# Reading a nanobody interface, one step at a time

The starting design is a 119-residue nanobody that rests its three binding loops, the CDRs, against the N-terminal strand and neighbouring helices of a bacterial damage-inducible protein.

Starting design: QLQLVETGGGLVKPGGSLRLSCVVSGFTSIIYTLAWVRQAPGKELEWVSSIESLVGNTLYEDSVKGRFTISTDNAKNTLYLQMSSLKPEDTAVYYCARDDLTDGVYDYWGQGTQVTVSS

Target: MRSIRYSTKFKKNLELMIRRGKDVETIKVVIAALAEGRMLDRKYKDHALTGNFVGFRDCHIEPDWILIYRIEDEILYLEKTGTHSDLFR

Modelled complex:
């Protein structure tokens, strides 16, 4: 079981998604799996980022709902979440 | 105003059980960590257990693993610590605390409740 750290940006991002009507239970399932060290279902398209984002991972909570995270020393860092437009404009 | 109020402390024999409660009022954030922290006579504060609000992830200090269980009842805004197989070494004032940044810095504290484990 990994410790979880929430960035300030992630907290604001998640609040925004909830205000938009997204179901928080959907992202909880993914976060719980990551904290337990379980492999994510293929539908979440979990993958490592490259270039300037080496060390971060991207997964899709839904087709246009992205979670950016990293794992370091048994700590799960939740960095950002939101639509493709929110995160990559 | 955020308030944390602990109850459930008392005198119990070794091997016994006790459940501590902490009623939390004034919360509006969806992400925070609640913890139990204890202070034995003449000793420094010792973190015991924590639970974070989003997925319910729990952590325990090694000496209490398998004996203590942290949980929440969100409908009642209440944090619990179920203690079993109590030892004299568990004697302490137990505080409920809140960490809004989930970084190990507790911003809000309750008044504490005394747990005494003695034959």
């Amino acid at each position: 079981m990994r410790s979880i750290r929430y960035s300030t940006k992630f907290k604001k991002n998640l609040e925004l998604m909830i205000r938009r009507g997204k179901d928080v239970e959907t992202i909880k399932v993914v976060i719980a799996a990551l904290a337990e060290g379980r492999m994510l279902d293929r539908k979440y398209k979990d993958h490592a980022l490259t270039g300037n984002f080496v060390g971060f991972r991207d997964c899709h909570i839904e087709p246009d709902w992205i979670l950016i995270y990293r794992i370091e020393d048994e700590i799960l860092y939740l960095e950002k979440t939101g639509t493709h437009s929110d995160l990559f404009r | 105003q955020l308030q944390l109020v602990e109850t459930g402390g008392g005198l119990v024999k070794p091997g016994g059980s006790l459940r501590l409660s902490c009623v939390v009022s004034g919360f509006t954030s969806i992400i925070y960590t609640l913890a139990w922290v204890r202070q034995a006579p003449g000793k420094e504060l010792e973190w015991v257990s924590s639970i974070e609000s989003l997925v319910g992830n729990t952590l325990y200090e090694d000496s209490v693993k398998g004996r203590f269980t942290i949980s929440t009842d969100n409908a009642k805004n209440t944090l619990y610590l179920q203690m079993s197989s109590l030892k004299p070494e568990d004697t302490a004032v137990y505080y409920c605390a809140r960490d809004d940044l989930t970084d190990g810095v507790y911003d809000y504290w309750g008044q504490g409740t005394q747990v005494t484990v003695s034959s």

All structures and binding outcomes here are computed rather than measured. Numbering is sequential along each chain and follows no antibody scheme.

In CDR1, Ile30 lies against target Leu14, and Ile31 against target Tyr6, Phe10 and Lys11. In CDR2, Glu52 hydrogen-bonds to target Tyr6, Leu54 and Val55 lean on the helices, and Asn57 meets the target's N-terminus. In CDR3, Asp100 contacts target Lys11 and Thr102 contacts target Tyr6.

Each step mutates the best design so far, the incumbent, and is ranked against it.

## Step 1: Asp100→His + Leu101→Glu

Is Asp100→His + Leu101→Glu a neutral change for binding?

Prediction: Yes, about neutral. In CDR3, Glu101 forms a salt bridge with target Lys11, but position 100 loses its backbone hydrogen bond to that lysine. The effects may cancel. The starting design remains the incumbent.

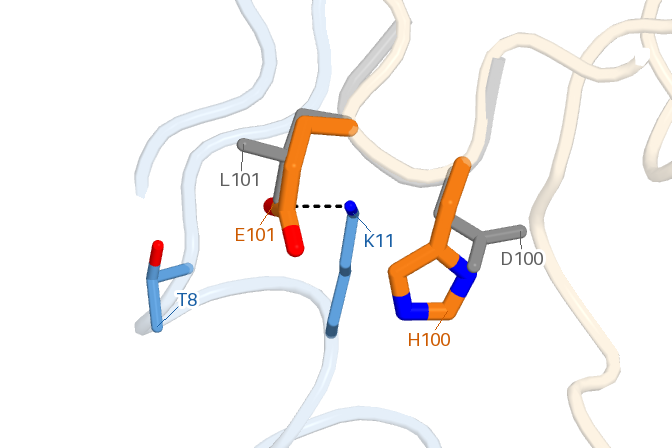
Asp100→His + Leu101→Glu beside target Thr8 and Lys11, with old side chains gray, new ones orange and target residues blue. Each close-up shows one of several predicted models, with close polar atoms joined by dashes; the text goes by what most predictions agree on, which may be fewer bonds.

## Step 2: Ile31→Phe + Glu52→Asp + Thr58→Gln

Is binding lost with these three mutations?

Prediction: No, it improves, and all three are carried forward. Phe31 keeps target Tyr6 and Lys11 and trades Phe10 for Leu14 and Glu15. Asp52 preserves the hydrogen bond to target Tyr6. Position 58 still only grazes target Met1, which binder Leu59 now contacts. The larger ring plausibly covers more helix, though its contribution is not isolated.

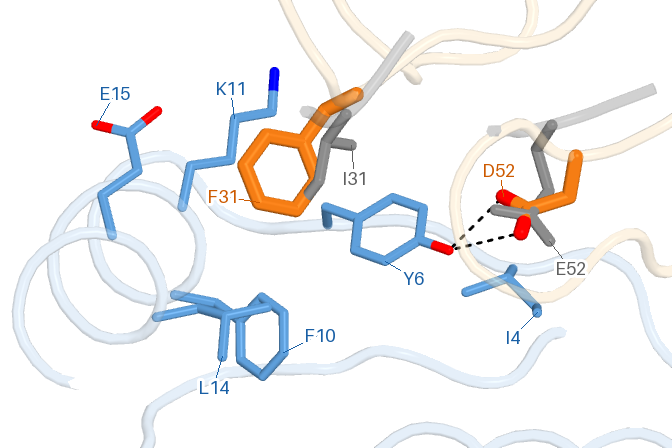
Ile31→Phe + Glu52→Asp near target Tyr6, Phe10, Lys11, Leu14 and Glu15.

## Step 3: Asn57→Ile

Suppose you are considering ordering Asn57→Ile. Does it bind better or worse than the incumbent?

Prediction: Better, and it becomes the incumbent. Asn57 touched target Met1 and Ile4 and hydrogen-bonded to the Arg2 backbone. Ile57 sits against target Met1 and Ala35. Nonpolar packing there seems to outweigh the lost bond.

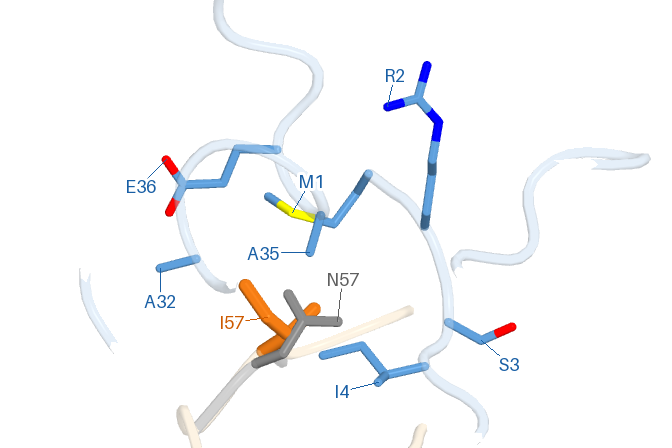
Asn57→Ile among target Met1, Arg2, Ile4 and Ala35.

## Step 4: Phe31→Met + Ile57→Ala + Thr102→Tyr

Should this combination be avoided?

Prediction: Yes, binding drops sharply, and no reliable pose emerges. The mutations remove the ring on the target's first helix, shorten the side chain facing its Met1 and Ala35, and replace a threonine hydrogen-bonded to its Tyr6 and Lys11. Any could be responsible.

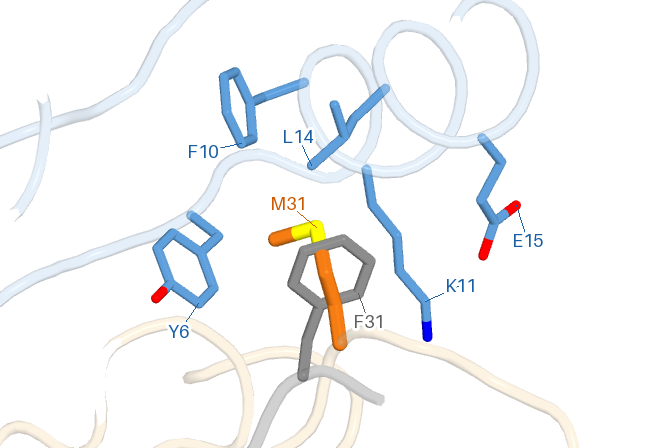
Phe31→Met beside target Tyr6, Lys11, Leu14 and Glu15.

## Step 5: Asp52→Phe

Could Asp52→Phe boost affinity for the target?

Prediction: No, it likely reduces binding greatly. Asp52 hydrogen-bonds to target Tyr6, which a phenyl ring cannot do, and the added bulk may crowd the site. This remains an inference, since the variant cannot be placed confidently.

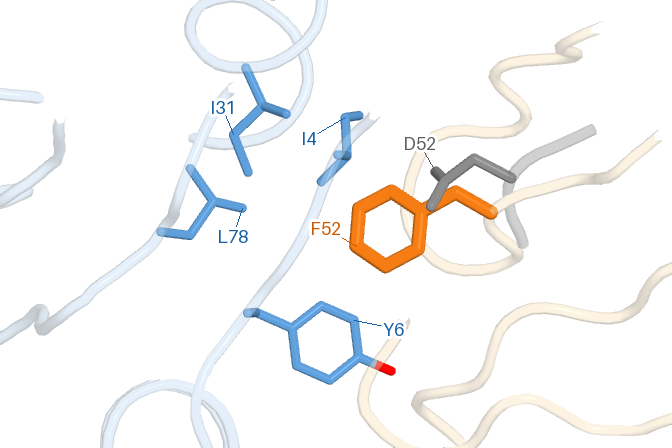
Asp52→Phe near target Ile4, Tyr6, Ile31 and Leu78.

## Step 6: Leu59→Asn + Thr102→Ile

Does Leu59→Asn + Thr102→Ile leave binding unchanged?

Prediction: No, it is strongly detrimental, and the pose is uncertain. Leu59, in CDR2, lay along target Met1, Arg2 and Ser3, where polar asparagine may pack poorly. Ile102 lacks threonine's hydroxyl, a likely partner for the target's Tyr6 backbone. The two costs cannot be separated.

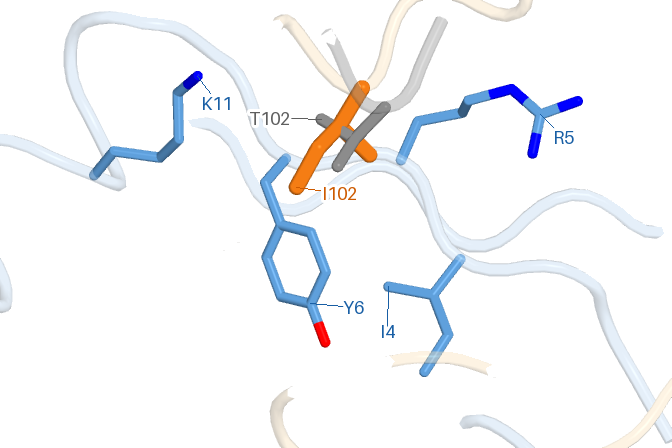
Thr102→Ile beside target Arg5, Tyr6 and Lys11.

## Step 7: Phe31→Val + Leu59→Tyr + Leu101→Asp

Do these mutations cost any binding?

Prediction: Yes, it declines steeply. Val31 falls short of target Leu14 and Glu15, and Tyr59 retains only target Ser3. Asp101 keeps a backbone hydrogen bond to target Lys11. Elsewhere, Ile57 leaves target Ala35 and Thr102 loses its bond to target Tyr6, so several losses probably add up.

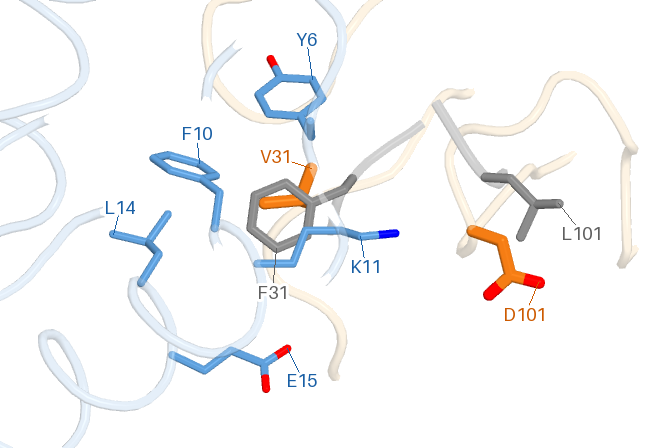
Phe31→Val + Leu101→Asp near target Tyr6, Lys11, Leu14 and Glu15.

## Step 8: Asp52→Gly + Leu59→Thr + Asp100→Thr

If you ordered this variant, would you expect better or worse binding?

Prediction: Much worse, with no trustworthy pose. Glycine removes the side chain bonded to target Tyr6, and Thr59 offers the target's N-terminus less nonpolar surface. Asp100 only brushed target Lys11, making its mutation a less likely cause.

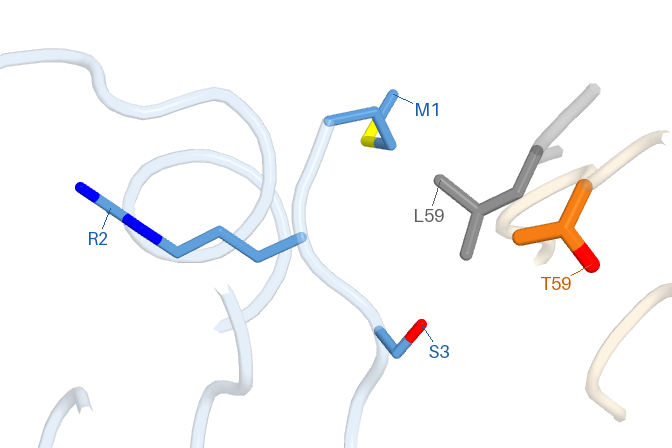
Leu59→Thr beside target Met1, Arg2 and Ser3.

## Step 9: Leu59→Tyr

Should Leu59→Tyr on its own be avoided?

Prediction: Yes, binding drops. Tyr59 gains a hydrogen bond to the target's Arg2 backbone but loses Ser3, while binder Ile57 again parts from target Ala35. The larger ring may disturb its neighbour's packing.

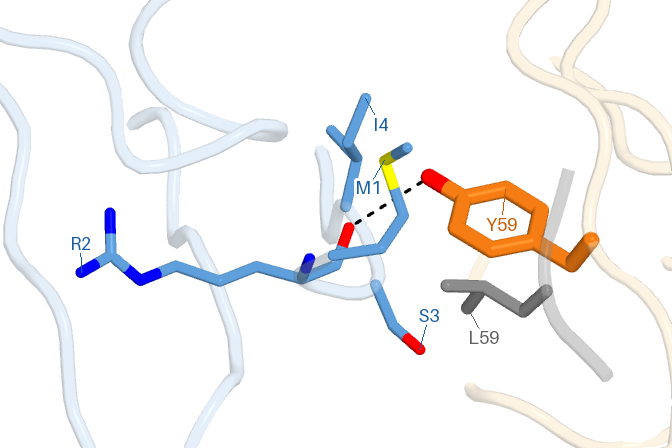
Leu59→Tyr along target Met1 through Ile4.

## Step 10: Phe31→Asp + Leu101→Trp

Could Phe31→Asp + Leu101→Trp strengthen binding?

Prediction: No, it likely weakens it severely. Asp31 exchanges the ring's broad packing for a salt bridge with target Lys11, and Trp101 engages target Arg5 and Tyr6 instead of Lys11. The pose shifts, separating Leu54 from target Lys28 and Ile57 from target Met1 and Ala35. The new contacts apparently fail to compensate.

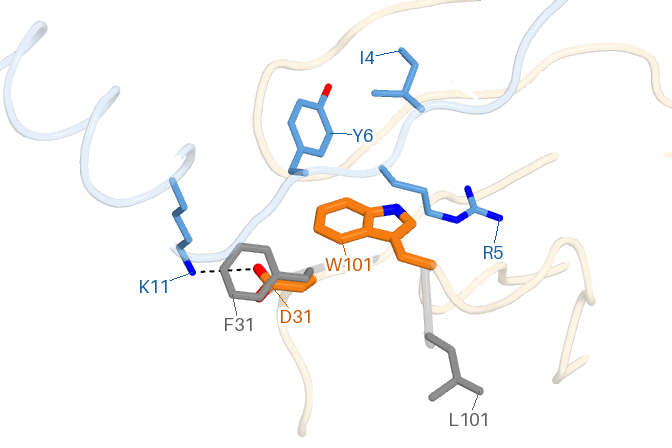
Phe31→Asp + Leu101→Trp near target Arg5, Tyr6 and Lys11, with the old binder laid onto the new pose.

## Step 11: Asp52→Glu + Asp103→Asn + Gly104→Tyr

Is this trio neutral as far as binding goes?

Prediction: No, it is detrimental. Glu52 still bonds to target Tyr6, Asn103 makes no lasting contact, and Tyr104 reaches target Arg5 and Tyr77. Binder Asp99 gains a salt bridge with target Arg5, and Leu101 replaces Thr102 in packing against target Tyr6. These contacts, mostly gains, do not explain the decline.

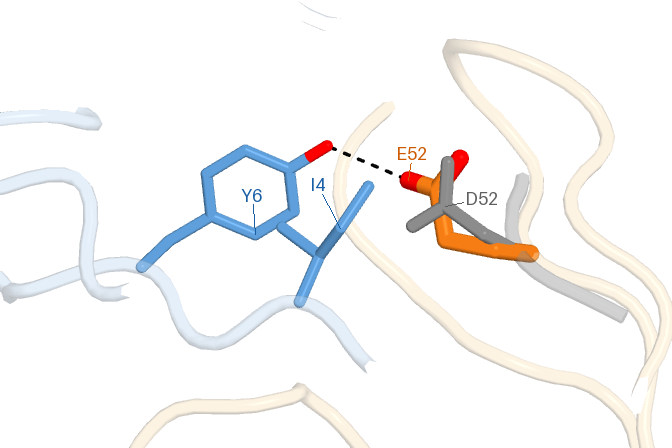
Asp52→Glu beside target Ile4 and Tyr6.

## Step 12: Leu54→His

Is binding lost with Leu54→His?

Prediction: Yes, it falls heavily, and the binder has no dependable placement. Leu54, in CDR2, nestles against target Tyr6 and Lys28. A rigid, polar imidazole probably fits that spot less well than leucine does.

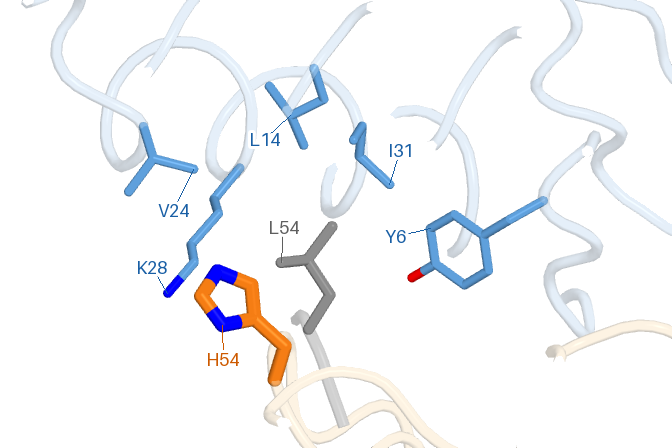
Leu54→His near target Tyr6, Leu14 and Lys28, with the variant laid onto the earlier pose.

## Step 13: Ile30→Arg + Gln58→Thr

You are weighing an order for Ile30→Arg + Gln58→Thr. Does it bind better or worse than the incumbent?

Prediction: Better, and both mutations are kept. Ile30 had no steady contact in the incumbent, whereas Arg30 forms a salt bridge with target Glu15 and lies against target Ile18. Position 58, back to threonine, still just skims target Met1. Arginine's charge and reach are the likelier cause, though the mutations are not tested separately.

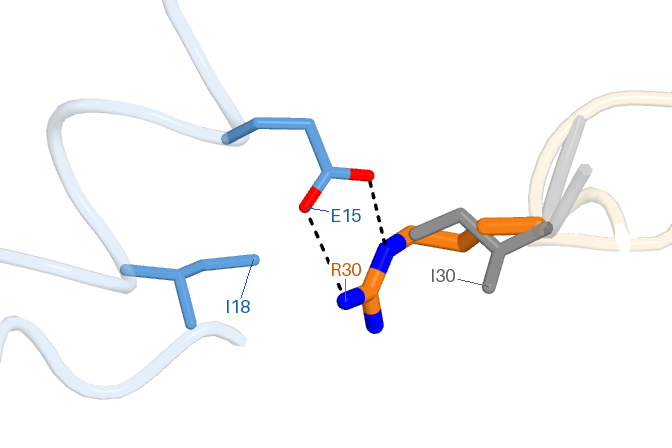
Ile30→Arg beside target Glu15 and Ile18.

## Step 14: Phe31→Trp + Leu54→Trp + Val55→Lys

Is this a set to avoid?

Prediction: Yes, binding drops drastically, leaving no credible pose. Phe31 and Leu54 both adjoin target Tyr6, where two tryptophans may be too bulky. Val55 rested on target Lys28 and Ile31, an unpromising place for a positive charge. No single mutation can be blamed.

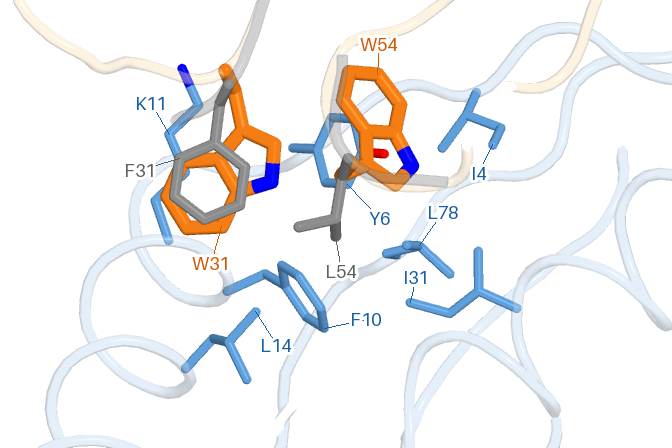
Phe31→Trp + Leu54→Trp near target Tyr6, Lys11, Leu14 and Ile31, with the variant laid onto the earlier pose.

## Step 15: Arg30→Ile + Leu59→Tyr + Asp100→Glu

Could these mutations raise affinity?

Prediction: No, they likely lower it. Ile30 gives up target Glu15 and Ile18, and Glu100 remains marginal at target Lys11. Tyr59 keeps leucine's contacts and bonds to the target's Arg2 backbone, but Ile57 loses target Glu36 and, as in every Tyr59 variant, Ala35. Both the missing salt bridge and the lost packing may matter.

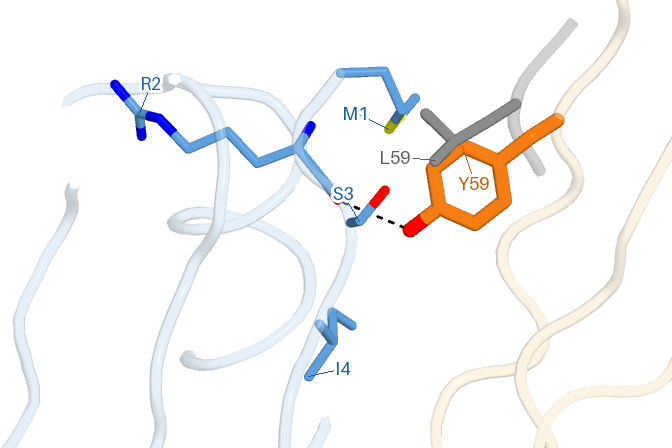
Leu59→Tyr beside target Met1, Arg2, Ser3 and Ile4.

## Step 16: Val55→Ile + Gly104→His

Is Val55→Ile + Gly104→His neutral for binding?

Prediction: No, it is highly detrimental. Ile55 keeps target Lys28 but swaps target Ile31 for Leu14 and Val24, while His104 hardly meets target Arg5. Although Leu101 gains target Tyr6, Leu54 loses its backbone hydrogen bond to target Lys28, and Ile57 loses target Ala35 and Glu36. One extra carbon may displace CDR2, though His104 could contribute.

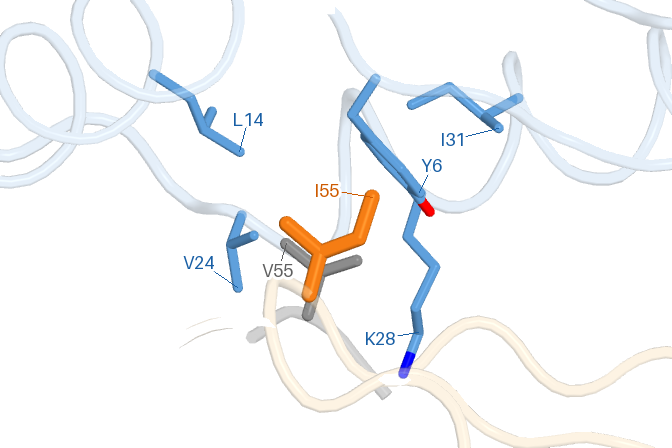
Val55→Ile among target Leu14, Val24, Lys28 and Ile31, with the old binder laid onto the new pose.

## The resulting design

The overall best is the incumbent from step 13: QLQLVETGGGLVKPGGSLRLSCVVSGFTSRFYTLAWVRQAPGKELEWVSSIDSLVGITLYEDSVKGRFTISTDNAKNTLYLQMSSLKPEDTAVYYCARDDLTDGVYDYWGQGTQVTVSS

It carries Ile30→Arg + Ile31→Phe + Glu52→Asp + Asn57→Ile and is predicted to bind far better than the start, with moderate confidence in the modelled interface.

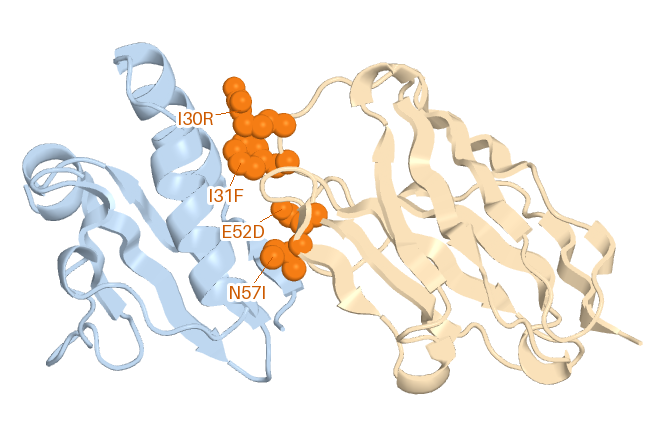
The whole final complex, with the target pale blue, the binder pale orange and side chains that differ from the start as orange spheres.

## What this target wants

The predictions favor a binder that surrounds target Tyr6 with a phenyl ring at 31, a short hydrogen-bonding side chain at 52, leucine at 54 and threonine at 102. Single mutations support the importance of 52 and 54, while the evidence for 31 and 102 comes from combinations.

Around this core, they favor a long, positive side chain at 30 facing target Glu15, and aliphatic side chains along CDR2: Val55 against target Lys28 and Ile31, Ile57 against target Met1 and Ala35, and Leu59 along the target's N-terminus.

They disfavor phenylalanine at 52, histidine at 54 and tyrosine at 59, along with new hydrogen bonds or salt bridges that come at the expense of CDR2's packing.